The target was a PemK/MazF family toxin of a type II toxin-antitoxin system from Euryarchaeota. The site considered here consisted mainly of strands and adjoining loops, with a short stretch of helix.

Target sequence: MPMGRYVSGDVVLASVRIGGTGEWKVRPAVVVTAGENGSLLVCPVSSKPPSDTPSVPLSIDDFARGGLDLFQESYVLTAYPFTVRPAGVVAKKGSLLPETVAAIRGAVPAAHQPRERRSRRRR

The binder was a 117-residue nanobody (VHH) with this starting sequence: QVQLQESGGGLVQPGGSLRLSCAASGSISSIYDVGWYRQAPGKQREPVAISSSDGSLKYAEPVKGRFTISRDNAQNKVYLQMNSLKPEDTAVYYCWLFDGRTWHDSWGQGTQVTVSS

The two are predicted to dock like this:
Amino acid sequence: MPMGRYVSGDVVLASVRIGGTGEWKVRPAVVVTAGENGSLLVCPVSSKPPSDTPSVPLSIDDFARGGLDLFQESYVLTAYPFTVRPAGVVAKKGSLLPETVAAIRGAVPAAHQPRERRSRRRR
Amino acid sequence: QVQLQESGGGLVQPGGSLRLSCAASGSISSIYDVGWYRQAPGKQREPVAISSSDGSLKYAEPVKGRFTISRDNAQNKVYLQMNSLKPEDTAVYYCWLFDGRTWHDSWGQGTQVTVSS
């Protein structure tokens, strides 16, 4: 793979055309799920909190690796995840701690998440 | 805010070479990610070559082995050496910079590269 592997919790820069508007944007994004066919479900990261949708605040303390140049307020926009292909990933900026990944995934609407777990009781 | 200006585009025969330069206005001593994108007529703008702030280099599959990105932080310049050019490389080429501290990107105005006999 020319761009390397991506896993849940990676923070990337992605080149995307959001909503089919025709305008390119390069956006920081968190990988929520790496699909079996290589496609990535991601949440964009913004420097401004949304006023009317869920987000998860992100700081340098949430990174297991990298994120060295991030510092202003950052917010993972969990309400509207989108799909990118690995070819659309421009750079990998770091990876998040597992507890931060869990918080982000818990804030993504269930309709966008890959699948339920089954066959196992919760305790 | 960093402004970017490309140069070095033009008309070249298949198999030929060009070197694109990108001059940044103001200091880029703290450059994080820089690179080149291209947009062919009727197609989406796509990444071509990226020099990431961590020192890694990435190339789009169609250009691997033919294109080389480099940068000169002392002179605030980014280069793209393009060898073995093909008609499929015909596009407007854009210099790009991303500042990870501000989450701001900057784009040049573009330089036309045409590969045709």
């Amino acid at each position: 793979m020319p761009m390397g592997r991506y896993v849940s919790g990676d923070v990337v820069l992605a080149s995307v055309r959001i909503g089919g508007t025709g305008e390119w944007k390069v956006r920081p994004a968190v990988v929520v799920t790496a699909g079996e066919n290589g496609s990535l479900l991601v949440c964009p990261v913004s420097s401004k909190p949304p006023s009317d949708t869920p987000s998860v605040p992100l700081s340098i303390d949430d990174f297991a690796r990298g994120g060295l140049d991030l510092f202003q307020e950052s917010y993972v926009l969990t309400a509207y995840p989108f799909t990118v292909r690995p070819a659309g990933v421009v750079a990998k900026k770091g990876s998040l701690l597992p507890e931060t990944v869990a918080a982000i995934r818990g804030a993504v609407p269930a309709a966008h998440q890959p699948r339920e777990r089954r066959s196992r009781r919760r305790r | 805010q960093v402004q970017l200006q490309e140069s070095g585009g033009g008309l070249v025969q298949p198999g030929g070479s060009l070197r694109l330069s990108c001059a940044a206005s103001g200091s880029i001593s703290s450059i994080y990610d820089v690179g080149w994108y291209r947009q062919a007529p009727g197609k989406q703008r796509e990444p071509v070559a990226i020099s990431s702030s961590d020192g890694s280099l990435k190339y789009a599959e169609p250009v691997k082995g033919r294109f080389t990105i480099s940068r000169d932080n002392a002179q605030n310049k980014v280069y793209l050496q393009m060898n073995s050019l093909k008609p499929e490389d015909t596009a407007v080429y854009y210099c790009w910079l991303f500042d990870g501290r501000t989450w701001h990107d900057s784009w040049g105005q573009g330089t036309q590269v045409t590969v045709s006999s």

All structures and outcomes were computed, so each verdict reflects a predicted interface and not a measured affinity. Residues are numbered sequentially along each chain, without an antibody numbering scheme. Each mutant was made from, and compared with, the best design so far, called the template.

The first mutant combined S52D in CDR2 with G100S in CDR3. The starting design had no reliable pose, so neither original residue had assignable contacts. Predicted binding strength shrank. The mutant could not be placed reliably either, leaving the loss unexplained.

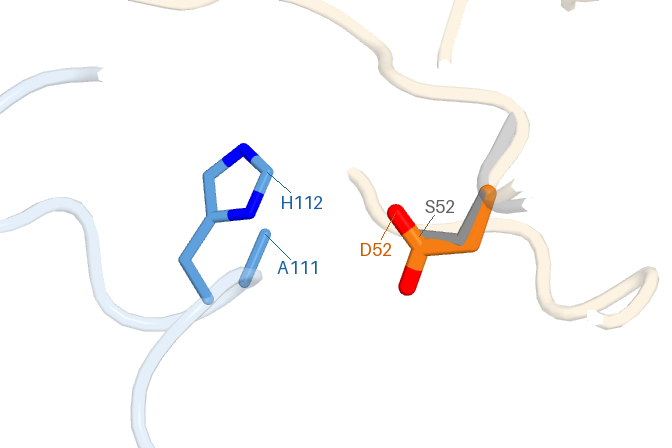
S52D near target Ala111 and His112, with the old binder laid onto the new pose (old side chain gray, new one orange, target residues blue). These views use one predicted model apiece and draw its polar contacts as dashes; some don't hold up in repeat predictions, and the text doesn't count them.

F98Y and R101F changed two CDR3 residues whose partners were likewise unknown. The pair was predicted to impair binding, and no dependable pose emerged to suggest why.

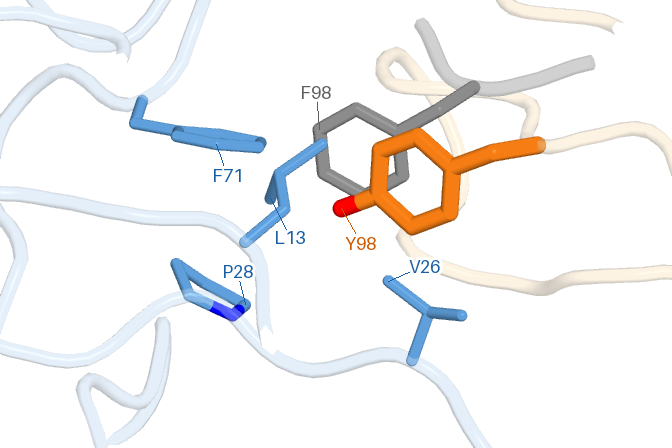
F98Y with target Leu13, Val26, Pro28 and Phe71.

D105L replaced an acidic CDR3 residue, also without assigned contacts. Modelled engagement of the target waned, and the binder's position remained uncertain.

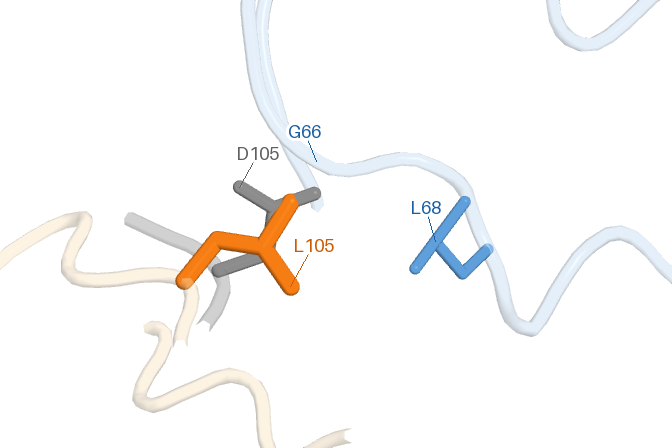
D105L near target Gly66 and Leu68, with the old binder laid onto the new pose.

F98M exchanged the ring of Phe98, still without known partners, for a flexible thioether. As a result, a large amount of predicted affinity was gained, and this mutant became the template. The binder now had a credible pose, with Met98 against target Pro28. Methionine probably fitted this nonpolar surface in a way that the rigid rings of phenylalanine and tyrosine could not.

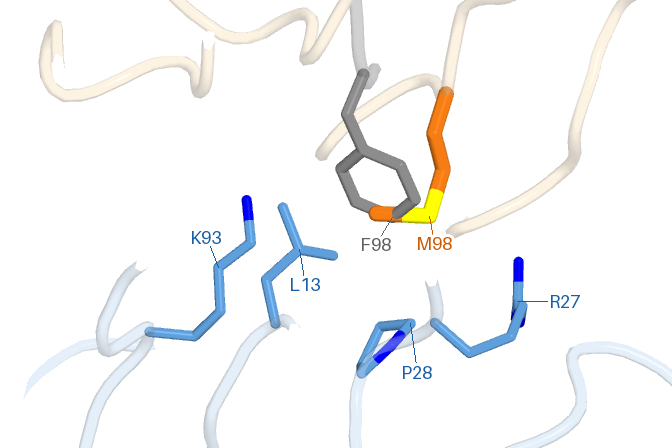
F98M with target Leu13, Arg27, Pro28 and Lys93.

D33Y altered a CDR1 aspartate that lay against target Leu13 and formed a salt bridge with target Lys93. The swap was predicted to be highly detrimental to binding, and the pose became unreliable. Loss of the charge pair was a likely cause, perhaps compounded by the ring's bulk.

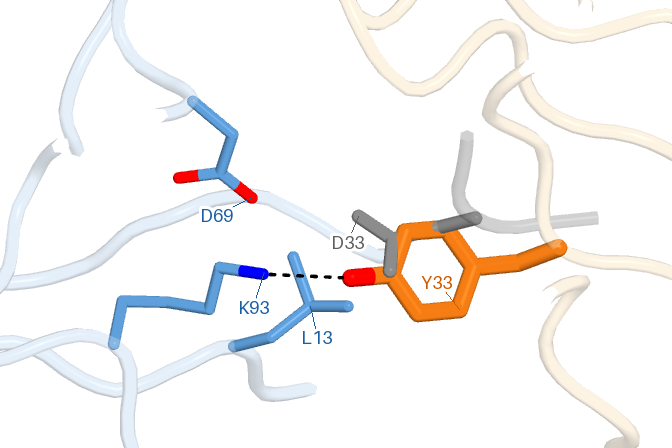
D33Y with target Leu13, Asp69 and Lys93.

S52F and G100L enlarged two small residues. Ser52 had grazed target Leu13, Val90 and Ala91, and Gly100 had grazed target Asp69 and Leu70. Set against the template, the mutant's computed affinity came out far behind, with no trustworthy pose. Either position may have lacked room for a large side chain.

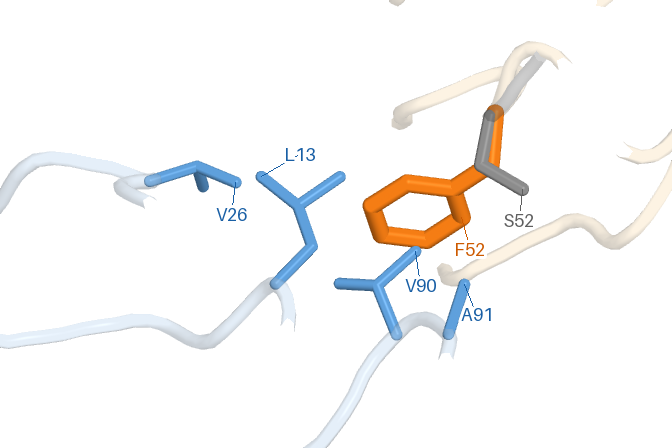
S52F laid onto the template's pose, with target Leu13, Val26, Val90 and Ala91.

M98F and T102S changed CDR3 residues that rested on target Pro28 and Gln72, respectively. For this mutant, predicted binding strength shrank sharply, and the binder lost its defined position. This agreed with the earlier preference for methionine at position 98, although the serine may also have contributed.

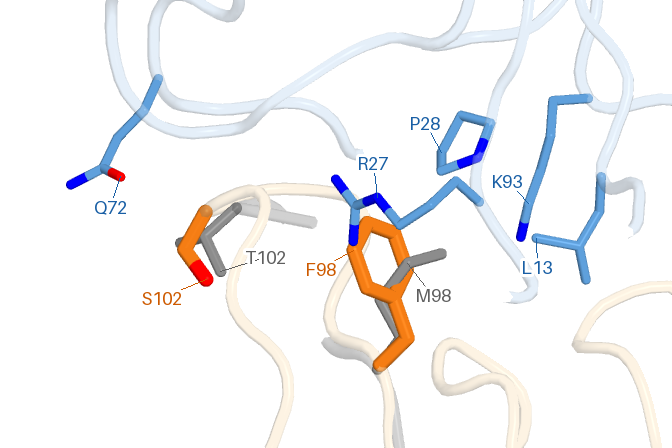
M98F and T102S laid onto the template's pose, with target Leu13, Arg27, Pro28, Gln72 and Lys93.

D33R and S53V were applied together. Asp33 had contacted target Leu13 and paired with target Lys93, which Ser53 only brushed. The combination greatly impaired modelled binding and left no reliable pose. Arginine would put a positive charge beside the lysine, and both replacements tried for Asp33 removed its acid, but the effect of S53V was not separated.

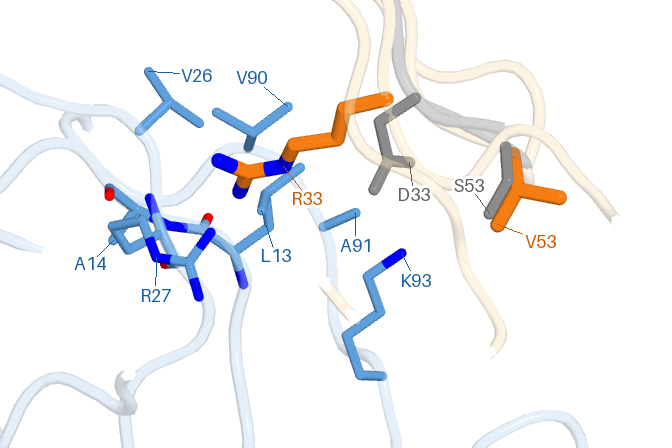
D33R and S53V laid onto the template's pose, with target Leu13, Ala14, Val26, Arg27, Val90, Ala91 and Lys93.

W96F reduced an aromatic residue at the base of CDR3 that made only marginal contact with target Val26. Predicted engagement waned steeply, and the complex could no longer be modelled with confidence. So light a contact did not explain the loss; the tryptophan may have supported the binder's own loop.

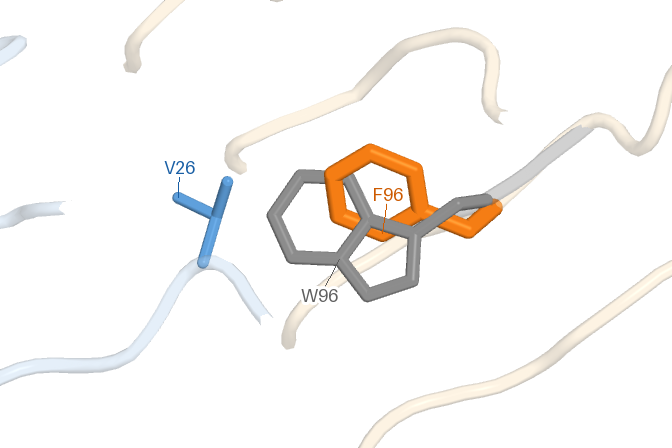
W96F laid onto the template's pose, with target Val26.

S52L changed only the serine that skimmed target Leu13, Val90 and Ala91. Much of the predicted affinity was lost as a result. Leu52 did settle against Val90 and Ala91, but binder Asp33 lost its packing with target Leu13, binder Lys58 its hydrogen bond to the target Ala87 backbone, and binder Trp103 its packing with target Leu58. The larger side chain apparently made local contact at the cost of shifting the wider interface.

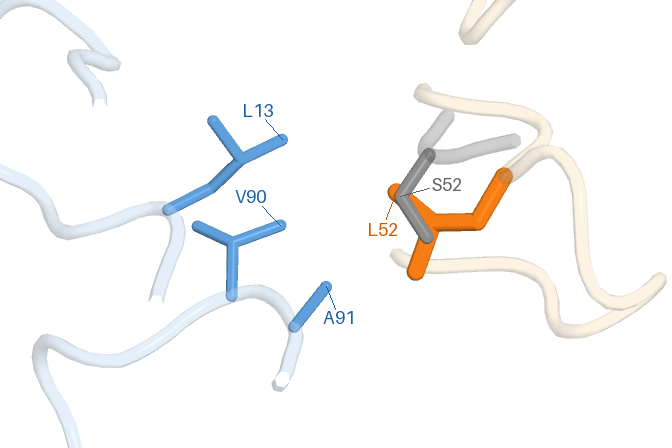
S52L with target Leu13, Val90 and Ala91.

I50E and S53Y both lay in CDR2, where Ile50 pressed against target Val26 and Val90 and Ser53 just reached target Lys93. Applied to this binder, the pair was predicted to be strongly detrimental, and no dependable pose remained. Burying a carboxylate against valines was a plausible cause, though the tyrosine could have shared the blame.

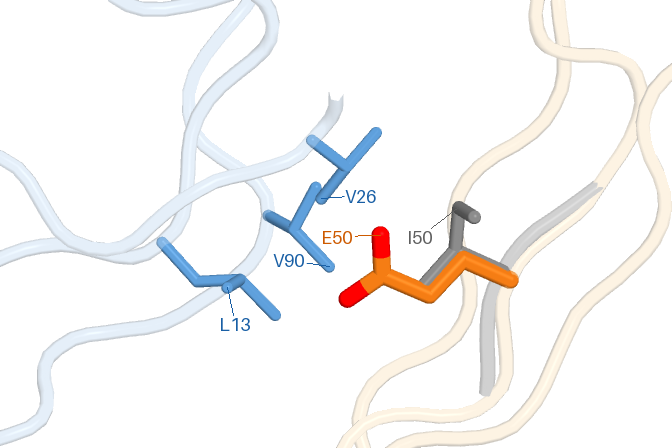
I50E laid onto the template's pose, with target Leu13, Val26 and Val90.

I50V and H104S shortened the isoleucine on target Val26 and Val90 and a CDR3 histidine that lay against, and hydrogen-bonded to, target Ser47. The mutant's predicted affinity came out ahead of the template's, and both swaps were carried forward. Val50 kept both valine contacts, while Ser104 scarcely reached Ser47. These contacts did not explain the gain, and neither swap could be credited alone.

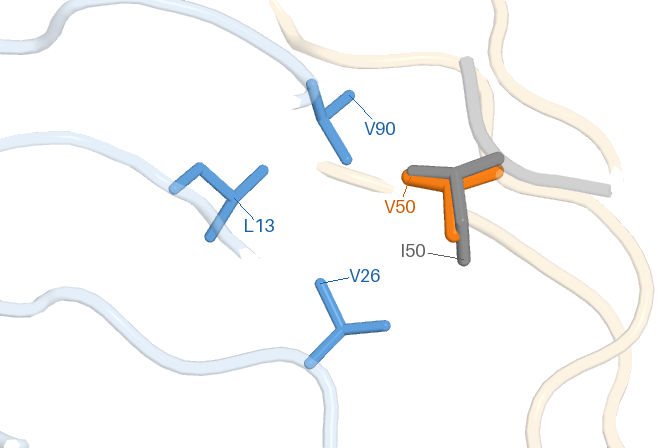
I50V with target Leu13, Val26 and Val90.

I31S and D105L replaced a CDR1 isoleucine lying against target Asp69 and the CDR3 aspartate that now formed a salt bridge with target Arg27. Computed binding strength shrank greatly, and the pose became uncertain. Removal of the salt bridge may have mattered, as D105L alone had also set back the starting design, but a cost from I31S could not be excluded.

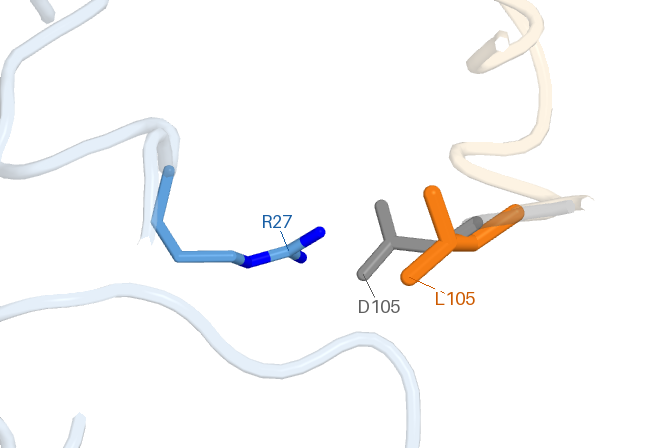
D105L laid onto the template's pose, with target Arg27.

V50D put an acid in place of the binder valine that contacted target Val26 and Val90. This swap severely impaired predicted binding, leaving no credible pose. As a single change, it supported what the I50E mutant had suggested: a charged group here would probably shed its water without finding a polar partner.

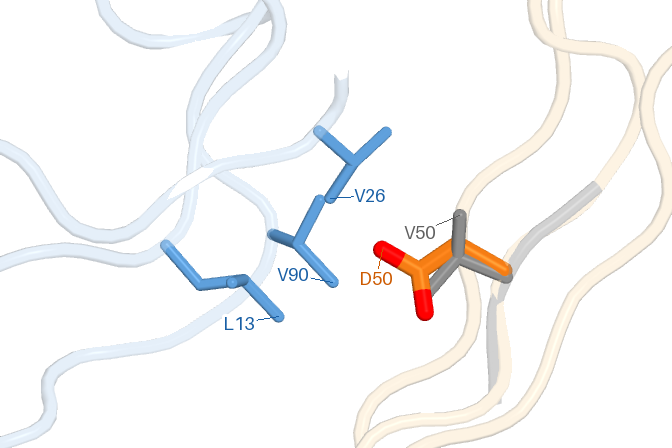
V50D laid onto the template's pose, with target Leu13, Val26 and Val90.

S52G removed the side chain that lightly touched target Leu13, Val90 and Ala91. Modelled engagement waned markedly. Gly52 kept only a faint contact with Ala91; binder Met98 gained packing with target Leu13, while binder Tyr37 lost its packing with target Lys25. Since smaller, larger and charged replacements had all appeared in poorer mutants, serine seemed to offer a suitable size, and glycine may also have loosened CDR2.

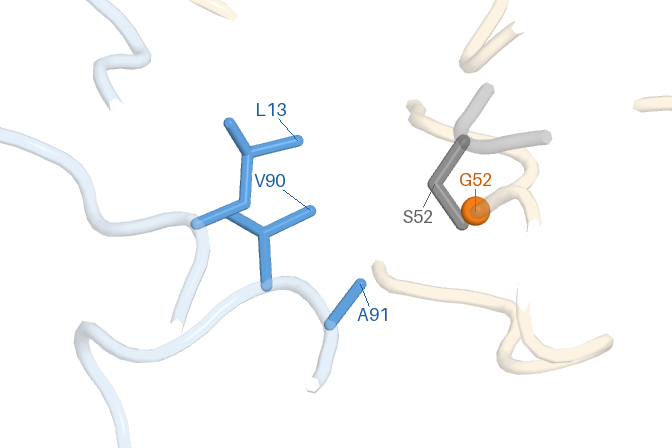
S52G with target Leu13, Val90 and Ala91.

T102Q lengthened the CDR3 residue resting on target Gln72. As a result, a great deal of predicted affinity was lost, along with any reliable placement. The short, branched threonine may have held the loop in shape better than flexible glutamine.

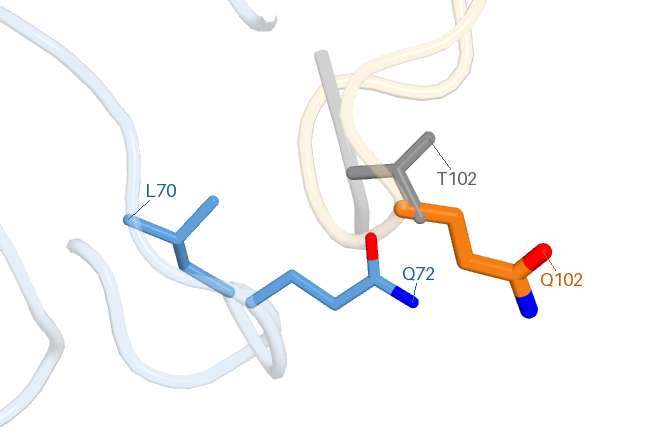
T102Q laid onto the template's pose, with target Leu70 and Gln72.

K58Y replaced a CDR2 lysine that hydrogen-bonded to the backbone of target Ala87 and Val89 and lay along target Val90. The swap was predicted to be beneficial for binding and entered the template. Tyr58 gave up those hydrogen bonds and lay against target Gly88 and Val90. A flat ring probably covered the surface left open by glycine well enough to outweigh their loss.

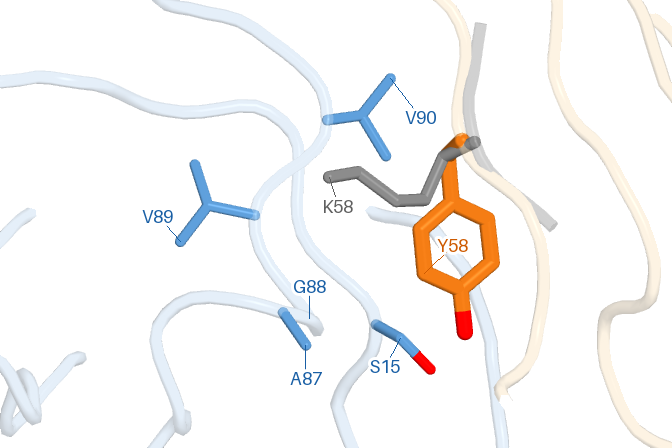
K58Y with target Ser15, Ala87, Gly88, Val89 and Val90.

D54F and T102Q changed a CDR2 aspartate that grazed target Ala91 and Lys92 and the threonine now packed against target Phe71 and Gln72. The mutant's computed affinity came out behind the template's. Phe54 only brushed Lys92, while Gln102 kept its contact with Gln72 and added a hydrogen bond to it, but no longer packed against Phe71. Given its earlier result alone, T102Q probably contributed to the decline; the effect of D54F was not isolated.

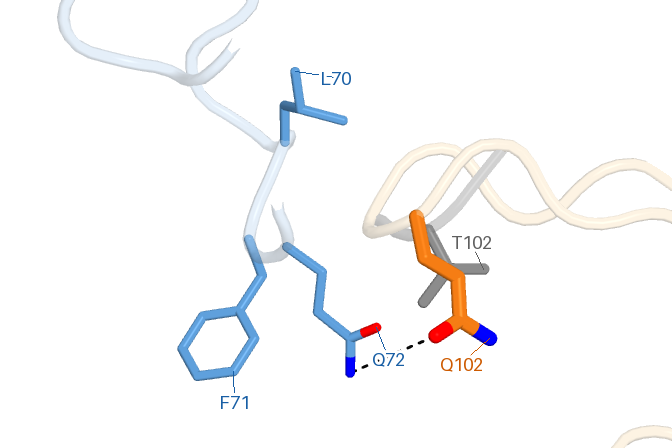
T102Q with target Leu70, Phe71 and Gln72.

The best design overall carried I50V, K58Y, F98M and H104S. It was predicted to bind far better than the starting nanobody, through a confidently modelled interface.

Final sequence: QVQLQESGGGLVQPGGSLRLSCAASGSISSIYDVGWYRQAPGKQREPVAVSSSDGSLYYAEPVKGRFTISRDNAQNKVYLQMNSLKPEDTAVYYCWLMDGRTWSDSWGQGTQVTVSS

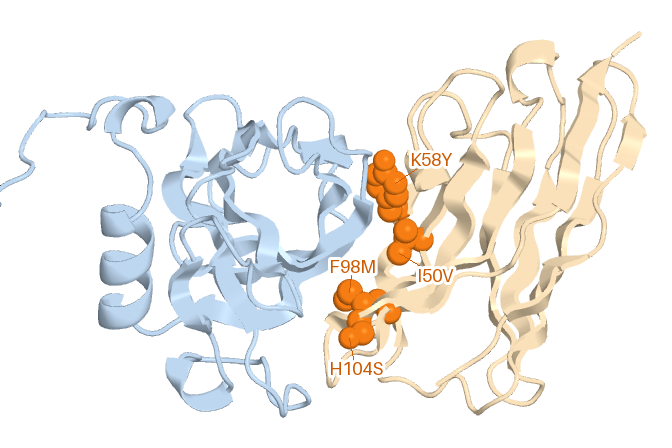
The whole final complex, with the target pale blue, the binder pale orange and the side chains changed from the start as orange spheres.

For this target, the predictions favored a nonpolar center flanked by complementary charges. At the center, flexible Met98 covered target Leu13 and Pro28, compact Val50 met target Val26 and Val90, Trp96 lay on target Val26, and aromatic Tyr58 covered target Gly88 and Val90. Binder Trp103, never varied, nestled among target Pro28, Val45, Leu58, Phe63, Leu70 and Ser74. Beside it, binder Arg101 and Thr102 held the target loop bearing Asp69, Phe71 and Gln72, helped by a main-chain hydrogen bond between Arg101 and Phe71.

Around this center, the models favored acids at binder positions 33 and 105, opposite target Lys93 and Arg27. The unvaried framework residues Tyr37, Gln44, Arg45 and Pro47 lined the target from Thr21 to Val26, with Arg45 forming a salt bridge to target Glu23. The predictions also favored keeping a small serine at binder position 52, tryptophan at 96 and threonine at 102. They argued against an aromatic ring at 98, an acid at 50, removal of the salt-bridging aspartates, and either added bulk or glycine at 52, where a light contact did not mean freedom to change.